# Antibody variants against a DUF771 domain-containing protein

The target is a DUF771 domain-containing protein from Lactobacillaceae.

Target sequence: MQELKIPNSNITVHFEKQVQLISTETIQQLENQSLLGRTWKVHDVAQRLNKGDNWVRKYILNNPRYLADFNQMEAEGTVWKPHGTSPWLFKATAFAQWLEDHMSEFQLNGNQK

Starting Fv, with the heavy and light chains each numbered sequentially: VH: QVQLVQSGAEVKKPGASVKVSCKASGYTFTSSFMHWVRQAPGQGLEWIGYININFGDPYYNQKFKNRVTMTRDTSTSTAYMELSRLRSEDTAVYYCARDDGSGEDSYIIMDIWGQGTTLTVSS VL: DIQMTQSPSSLSASVGDRVTITCKASQSLDDYGDSYLNWYQQKPGKAPKLLIYAASNLQSGVPSRFSGSGSGTDFTLTISPVQAEDFATYYCQQDWSLPLTFGAGTKLELK

Computed backbone of the complex, before any changes:
């Protein structure tokens, strides 16, 4: 049970469920970060990892270790490989999970051994 | 000093195999990729493939129709490329080239090259 | 596969000249403000040497008389002024996608 006292009053609000008070700006930020129904480009992947686009291309997208995974994800309709001028595209929910499952393998701190 | 030293020249008959070595020194071998590039006499450069040294996973140019195998031995800091079912058209100089993975925003570039290994395939 | 077309196939120049070599890709090599095009120099009997990466970045130890420019499908290597040691063959190479591909080369000869 959570209580909030209203400043400069004798009013106390009781919440029957666990709640958090967050600003409208924070709600918009969380909604903008939502993955459901979102496609990612390479830059979105890079921002998620706090890396540059080139790093993502080298260590993830063009990494021979993951080629079979991306072929499978393309067959499932969750990754779209470049064709001609078409860029990489990713289903954000599926690819975010894939990133989480493989994060220990990435060289996120540069000269990883 | 960063250096790639390749094995010596080879003379082979059609249908044979060759295995070229590339010994690396002066840098962290396991944090890099190794490329293989060939050059036929009087011709341009042709990319054969590369290998992720840390995991040992290769990617091959489809033109070689699975005739190529790339491996490495991290205990000796040596990369290998084997080409099988040799043809006269495989006569070329074969280079290994380092792709250094040390930067935050690393490009796919071949910044240090071995001296080359000459392969002659003739009957 | 991305085809890389270099022109000219050869050219003659004198020491002190300004030389321009072009490279055209069969598709755009751009993404998010980067261009995935590299330049190499090769002298007879020697391994190639990286000159320029990402279209315009000069590799460490390469003289400033070499410069790269261009974007999209059209790229240029410029040598100004040409020195005696610059007579060699020059290759462009894309790293936009696998397989990596090279141009056929441009031979720079002493006039």
């Amino acid at each position: 049970m959570q209580e909030l006292k209203i400043p400069n009053s004798n009013i106390t609000v009781h919440f029957e469920k666990q709640v958090q008070l967050i600003s409208t700006e924070t709600i918009q930020q969380l909604e903008n970060q939502s993955l459901l129904g979102r496609t990612w480009k390479v830059h979105d992947v890079a921002q998620r990892l706090n890396k540059g686009d080139n790093w993502v291309r080298k260590y993830i997208l063009n990494n021979p270790r993951y080629l079979a995974d991306f072929n499978q994800m393309e067959a499932e309709g969750t990754v779209w490989k470049p064709h001609g001028t078409s860029p990489w595209l990713f289903k954000a929910t599926a690819f975010a999970q894939w990133l989480e499952d493989h994060m220990s393998e990435f060289q996120l701190n540069g000269n990883q051994k | 000093q960063v250096q790639l030293v390749q094995s010596g020249a080879e003379v082979k008959k059609p249908g044979a195999s060759v295995k070229v070595s590339c010994k690396a020194s002066g840098y962290t071998f396991t944090s890099s990729f190794m490329h293989w590039v060939r050059q036929a006499p009087g011709q341009g450069l042709e990319w054969i493939g590369y290998i992720n040294i840390n995991f040992g996973d290769p990617y091959y140019n489809q033109k070689f129709k699975n005739r190529v195998t790339m491996t490495r031995d991290t205990s000796t800091s040596t990369a290998y490329m084997e080409l099988s079912r040799l043809r006269s058209e495989d006569t070329a100089v074969y280079y290994c080239a380092r792709d250094d993975g040390s930067g935050e925003d690393s490009y796919i570039i071949m910044d240090i090259w071995g001296q080359g290994t000459t392969l002659t395939v003739s009957s | 596969d991305i085809q890389m077309t270099q022109s000219p196939s050869s050219l003659s120049a004198s020491v002190g000249d300004r030389v321009t070599i072009t490279c055209k890709a069969s598709q755009s090599l751009d993404d998010y403000g980067d261009s995935y095009l590299n330049w190499y120099q090769q002298k007879p009997g020697k391994a190639p040497k990286l000159l320029i990466y990402a279209a315009s970045n000069l590799q460490s130890g390469v003289p400033s008389r070499f410069s790269g420019s261009g974007s999209g499908t059209d790229f240029t290597l410029t040598i100004s002024p040409v020195q005696a040691e610059d007579f060699a063959t020059y290759y462009c190479q894309q790293d936009w996608s696998l397989p990596l591909t090279f141009g056929a080369g441009t031979k720079l000869e002493l006039k």

All structures and outcomes here come from computed predictions of the interface, not from measurements of binding.

Variant 1. Heavy S102M, light Y32T and light D34E together give a predicted gain over the starting design. In CDR-L1, Thr32 gives up the tyrosine's packing against target Lys41 and His43 and only grazes target Asp53. The longer light Glu34 reaches a hydrogen bond to target Asn54 that aspartate does not make. Heavy Met102 finds no lasting partner. The new bond may contribute, but no mutation is tested alone. All three are carried forward in the new parent.

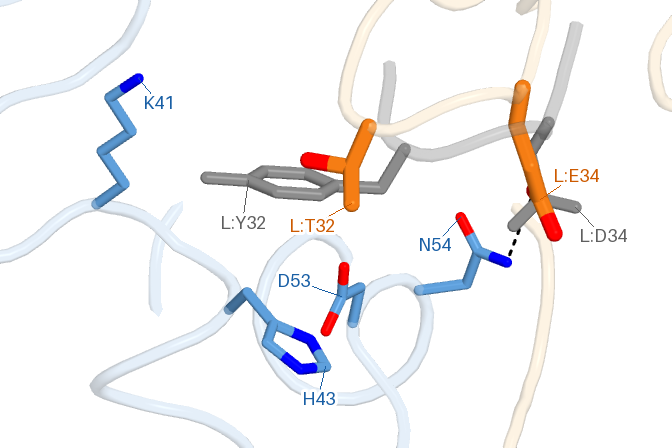
Light Y32T and D34E beside target Lys41, His43, Asp53 and Asn54, with old side chains gray, new ones orange and target residues blue. Only one of the repeated predictions is pictured each time, with dashes for its possible hydrogen bonds; the discussion ignores those that don't recur across predictions.

Variant 2. Light D31I is predicted to be strongly deleterious. In the parent, this CDR-L1 aspartate only brushes target Val42 and Pro87, and the variant cannot be placed reliably on the target. Such faint contacts do not explain the loss. Light Asp31 does form a salt bridge with target Arg57 in the starting design, so its charge may matter.

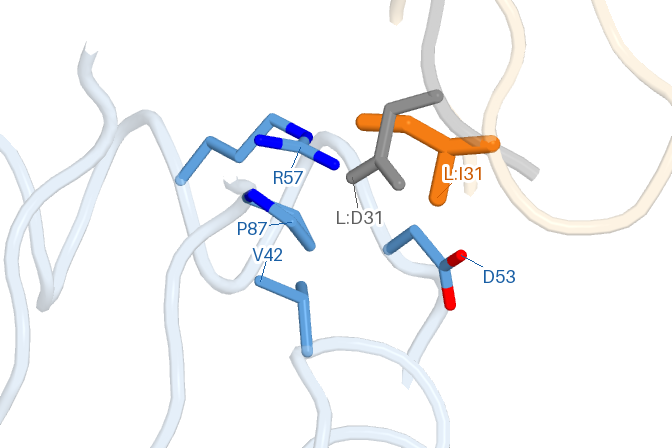
Light D31I with target Val42, Asp53, Arg57 and Pro87.

Variant 3. With heavy T28D, N52I and Y107Q, predicted affinity is much lower. In the parent, heavy Thr28 rests against target Lys113, heavy Asn52 hydrogen-bonds to target Asn63, and heavy Tyr107 engages target Asn54 and Lys58. An isoleucine side chain cannot replace the amide's hydrogen bond, but the variant's binding geometry is uncertain and any of the mutations could be responsible.

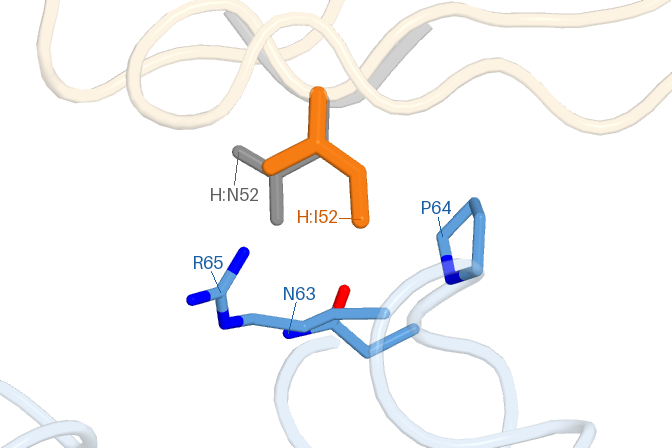
Heavy N52I, overlaid on the parent's pose, near target Asn63, Pro64 and Arg65.

Variant 4. Light E34H and Y36R bring a large predicted loss. Both parent residues hydrogen-bond to target Asn54 from CDR-L1, and the tyrosine also lies against target Arg57. No dependable complex emerges for the variant. Removing an acid while placing an arginine near the target's own arginine plausibly creates charge repulsion.

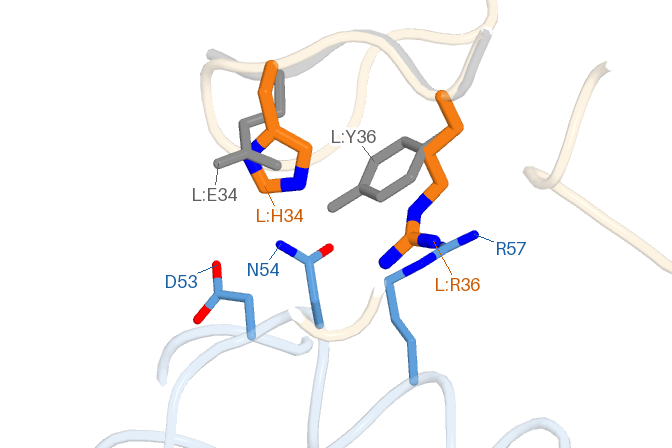
Light Y36R and E34H, overlaid on the parent's pose, with target Asp53, Asn54 and Arg57.

Variant 5. Heavy F33Y is expected to hurt badly. The parent's CDR-H1 phenylalanine sits against target Lys58 and Tyr59, whose aliphatic stem and aromatic ring suit a nonpolar partner. Tyrosine adds only a hydroxyl, yet the modelled binding mode becomes uncertain. The site may lack room for that group, or may bury it without a hydrogen-bond partner.

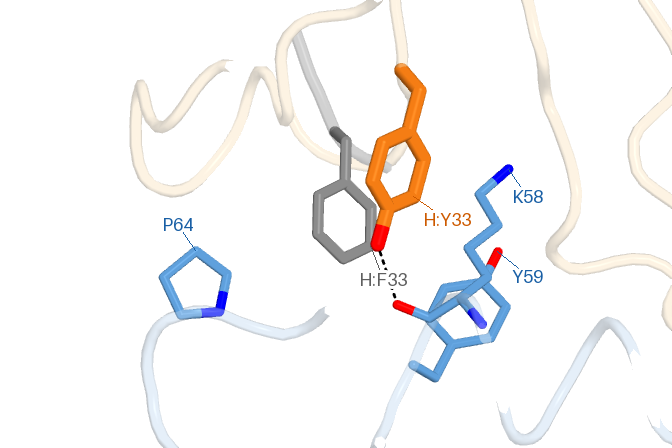
Heavy F33Y beside target Lys58, Tyr59 and Pro64.

Variant 6. Pairing heavy F33D with heavy N54Q sharply lowers predicted affinity. The mutations remove the ring that meets target Lys58 and Tyr59 and lengthen a CDR-H2 amide that touches target Gln107. The variant's placement is unresolved, and the two effects cannot be separated. Together with variant 5, the result suggests that heavy position 33 needs nonpolar packing, even beside a lysine.

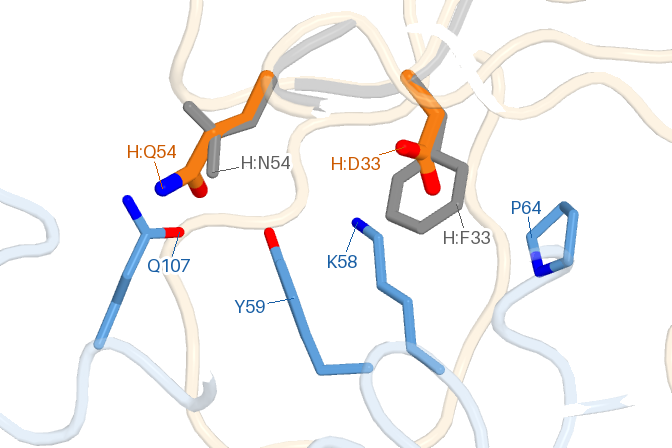
Heavy F33D and N54Q, overlaid on the parent's pose, with target Lys58, Tyr59, Pro64 and Gln107.

Variant 7. Heavy F55K, heavy D105F and light D95Q are jointly predicted to be deleterious. In the parent, heavy Phe55 lies against target Arg65 and Glu105, heavy Asp105 hydrogen-bonds to the backbone of target Asn54 and Trp55, and the light Asp95 backbone bonds to target Arg57. Lysine could repel target Arg65, and a phenyl ring cannot supply the aspartate's bonds, but without a reliable structure these remain inferences.

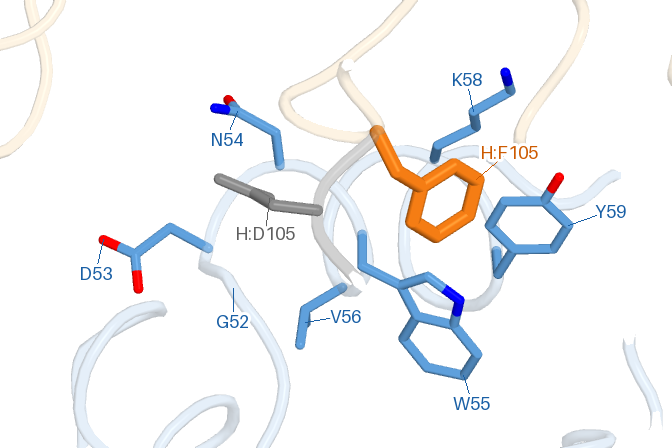
Heavy D105F, overlaid on the parent's pose, near target Gly52 through Val56, Lys58 and Tyr59.

Variant 8. Heavy Y107L alone produces a large predicted loss. The parent's CDR-H3 tyrosine both touches and hydrogen-bonds to target Asn54, while its backbone bonds to target Lys58. Leucine retains hydrophobic bulk, but its contacts cannot be assigned with confidence. The flat ring or its hydroxyl probably matters, which would also fit the glutamine in variant 3.

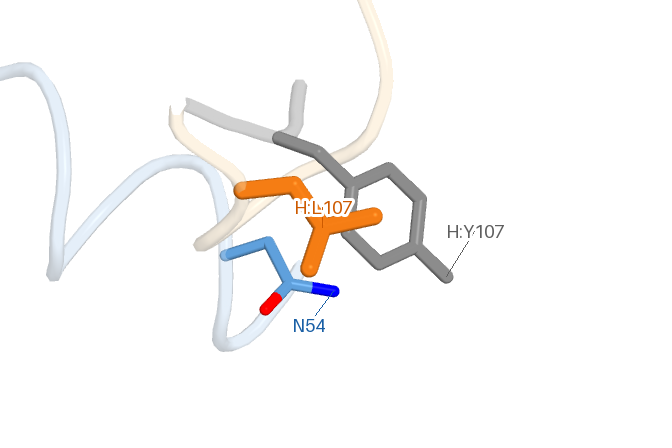
Heavy Y107L, overlaid on the parent's pose, beside target Asn54.

Variant 9. Predicted affinity is far lower with heavy D105T. The parent's CDR-H3 aspartate nestles against target Gly52 and Asn54 and bonds to the backbone of target Asn54 and Trp55, near the start of a helix. A carboxylate suits the exposed amide groups at such a site. The variant has no well-defined binding mode, but losing this helix cap would fit both threonine here and phenylalanine in variant 7.

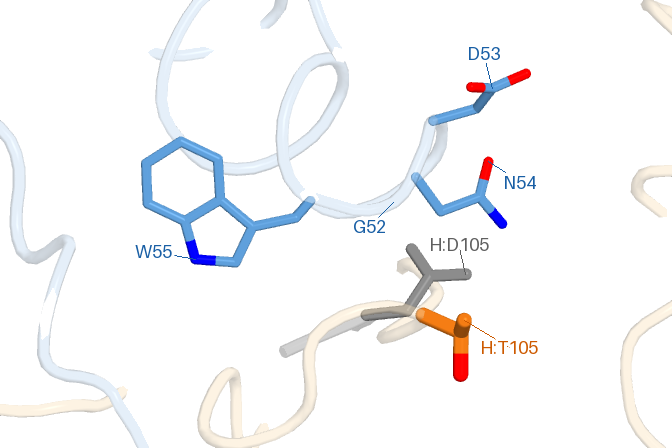
Heavy D105T with target Gly52, Asp53, Asn54 and Trp55.

Variant 10. Light L100Y is predicted to be beneficial. The CDR-L3 leucine has no persistent target contact, whereas the longer tyrosine just reaches target Asn62. New packing appears between heavy Ser106 and target Trp55, light Trp96 and target His83, and light Leu98 and target Leu67, while heavy Asp105 loses part of its hold. The benefit may therefore come from a broader settling of the interface. This variant becomes the parent.

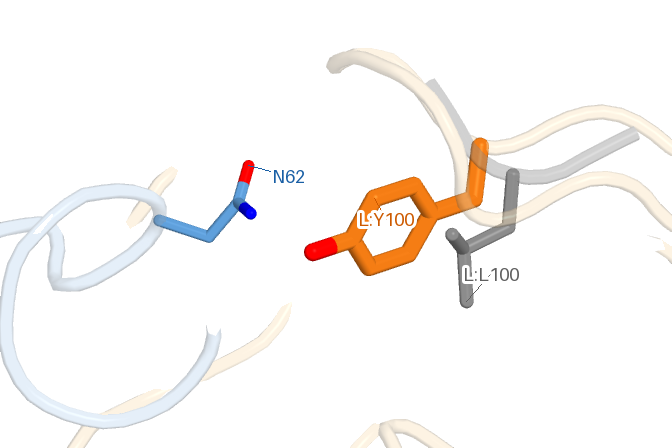
Light L100Y beside target Asn62.

Variant 11. Combining heavy D57Q, heavy G101T and light W96H is expected to hurt considerably. In the parent, heavy Asp57 touches target Pro64 and forms a salt bridge with target Arg65, heavy Gly101 skims target Lys58, and light Trp96 covers target Pro82 and His83. Neutral glutamine cannot preserve the salt bridge, though this is only one possible cause in a variant whose orientation remains uncertain.

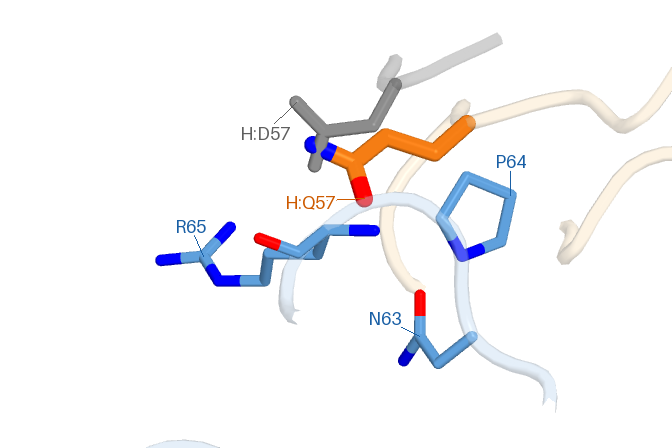
Heavy D57Q with target Asn63, Pro64 and Arg65.

Variant 12. Heavy S106Q leads to a large predicted loss. The small CDR-H3 serine fits against target Asn54 and Trp55, and glutamine adds hydrogen bonds to those residues. However, heavy Tyr107 loses its backbone bond to target Lys58, and heavy Ile108 exchanges its packing against target Lys58 and Asn62 for a backbone bond to the lysine. The longer side chain seems to displace the loop, at a cost that the new bonds do not repay.

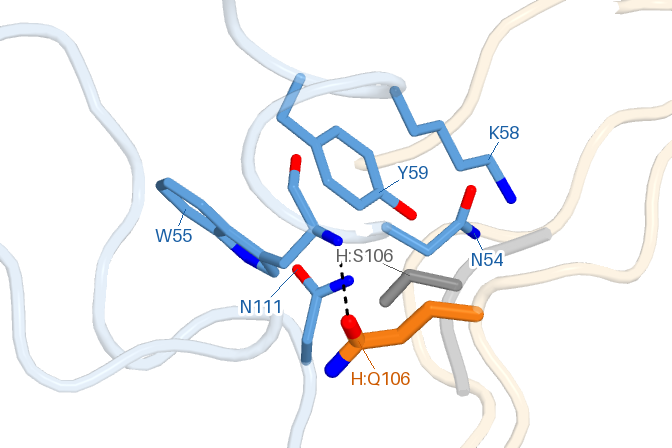
Heavy S106Q among target Asn54, Trp55, Lys58, Tyr59 and Asn111.

Variant 13. With heavy P58A and light W96L, predicted affinity is higher. Heavy position 58 stays in marginal contact with target Pro64. In CDR-L3, Leu96 keeps the packing against target Pro82 but gives up the tryptophan's contacts with target His83 and Arg57. Light Gln27 shifts its hydrogen bond from the backbone of target Gly84 to that of Pro82, and new bonds join light Ser28 to target Gly84 and heavy Asn54 to target Leu108. The smaller leucine may let CDR-L1 meet the target loop more closely, although neither mutation is isolated. Both pass into the parent.

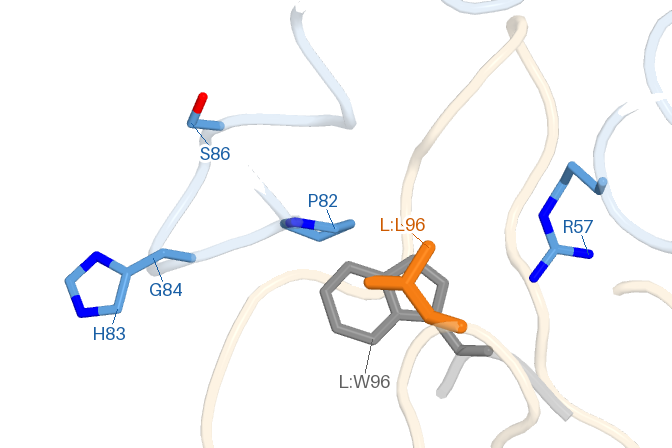
Light W96L with target Arg57, Pro82, His83, Gly84 and Ser86.

Variant 14. Heavy N52S, F55L and Y107E are predicted to be strongly deleterious together. Heavy Ser52 loses the hydrogen bond to target Asn63, and heavy Leu55 keeps contact with target Arg65 but not Asn109. Heavy Glu107 bonds to target Asn54 but lacks the backbone bond to target Lys58. As in variant 12, heavy Ile108 loses its packing against target Lys58 and Asn62, suggesting that a disturbed CDR-H3 contributes.

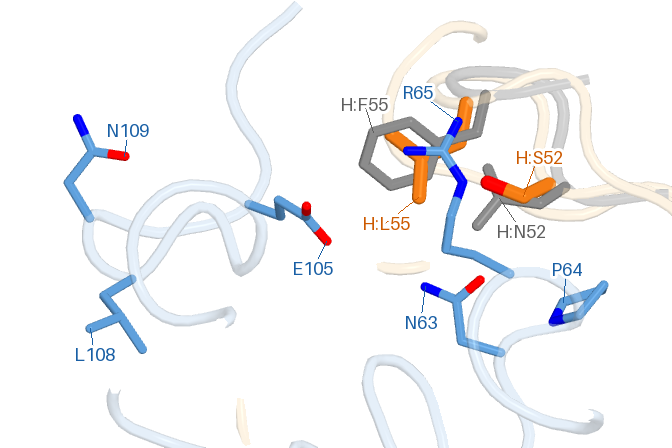
Heavy F55L and N52S near target Asn63, Pro64, Arg65, Glu105, Leu108 and Asn109.

Variant 15. For heavy F55Q, A58V and Y107T, the predicted loss is large. Heavy Gln55 stays against target Arg65 and bonds to target Asn63, while heavy Val58 remains at the edge of target Pro64. Heavy Thr107 still meets target Asn54, but its backbone bond to target Lys58 is missing, as is the packing of heavy Ile108 against target Lys58 and Asn62. The tyrosine may brace the loop, though the other mutations could share the blame.

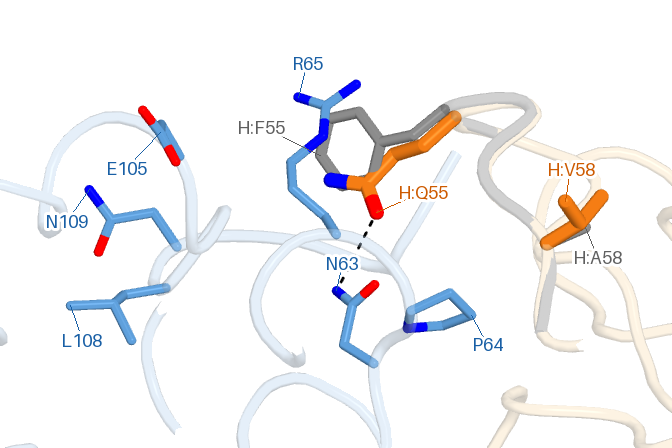
Heavy F55Q and A58V near target Asn63, Pro64, Arg65, Glu105, Leu108 and Asn109.

Variant 16. Heavy G101V with light L96F leaves predicted affinity much lower. Heavy Val101 trades the glycine's backbone bond to target Tyr59 for packing there and bonds to target Asn111. Light Phe96 gains a backbone bond to target Arg57 but leaves target Pro82, and light Gln27 loses its contacts with target Pro82 and Gly84. Added bulk at either position may shift the loops unfavorably, despite the new contacts.

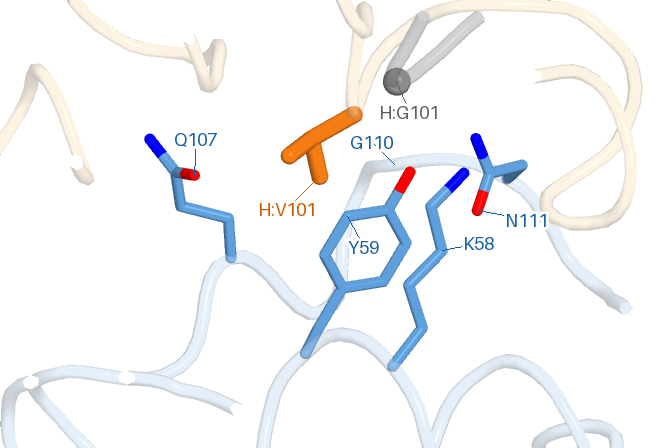
Heavy G101V among target Lys58, Tyr59, Gln107, Gly110 and Asn111.

The best design overall is variant 13, which carries heavy P58A and S102M with light Y32T, D34E, W96L and L100Y. It shows a large predicted gain over the start, and its interface is modelled with confidence.

Final sequence: VH: QVQLVQSGAEVKKPGASVKVSCKASGYTFTSSFMHWVRQAPGQGLEWIGYININFGDAYYNQKFKNRVTMTRDTSTSTAYMELSRLRSEDTAVYYCARDDGMGEDSYIIMDIWGQGTTLTVSS VL: DIQMTQSPSSLSASVGDRVTITCKASQSLDDTGESYLNWYQQKPGKAPKLLIYAASNLQSGVPSRFSGSGSGTDFTLTISPVQAEDFATYYCQQDLSLPYTFGAGTKLELK

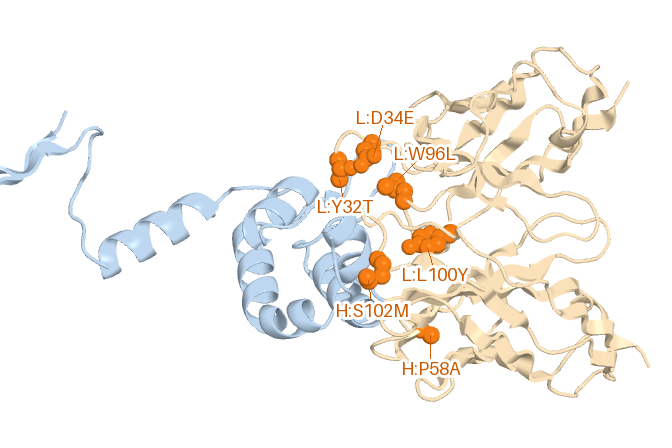
The whole final complex, with the target pale blue, the binder pale orange and the side chains that differ from the start as orange spheres.

The predictions favor a binder that grips the target's helical stretch from Asn54 to Leu67. Around target Lys58 and Tyr59, they favor an unsubstituted phenyl ring at heavy 33, accompanied by a salt bridge from heavy Asp99 and nonpolar packing from heavy Ile108. In CDR-H3, single mutations support a small serine at heavy 106 and tyrosine at heavy 107. They also support aspartate at heavy 105, although it is not among the final design's main contacts. Glycine at heavy 101 is supported only by combined mutations, as are the amide of heavy Asn52, the ring of heavy Phe55 and the acid of heavy Asp57, which together face target Asn63 through Arg65.

On the light chain, the predictions favor aspartate at 31 and tyrosine at 100, which in the final model hydrogen-bond to the target Trp88 backbone and to target Asn62, respectively. Less directly, they support light Glu34 and Tyr36 as hydrogen-bond partners for target Asn54, and a compact light Leu96 against target Pro82. They disfavor polar groups at heavy 33 and, more tentatively, lost acids or added positive charge near target Arg57 and Arg65. They also disfavor mutations that pull heavy Ile108 from its packing against target Lys58 and Asn62, even when new hydrogen bonds form in exchange.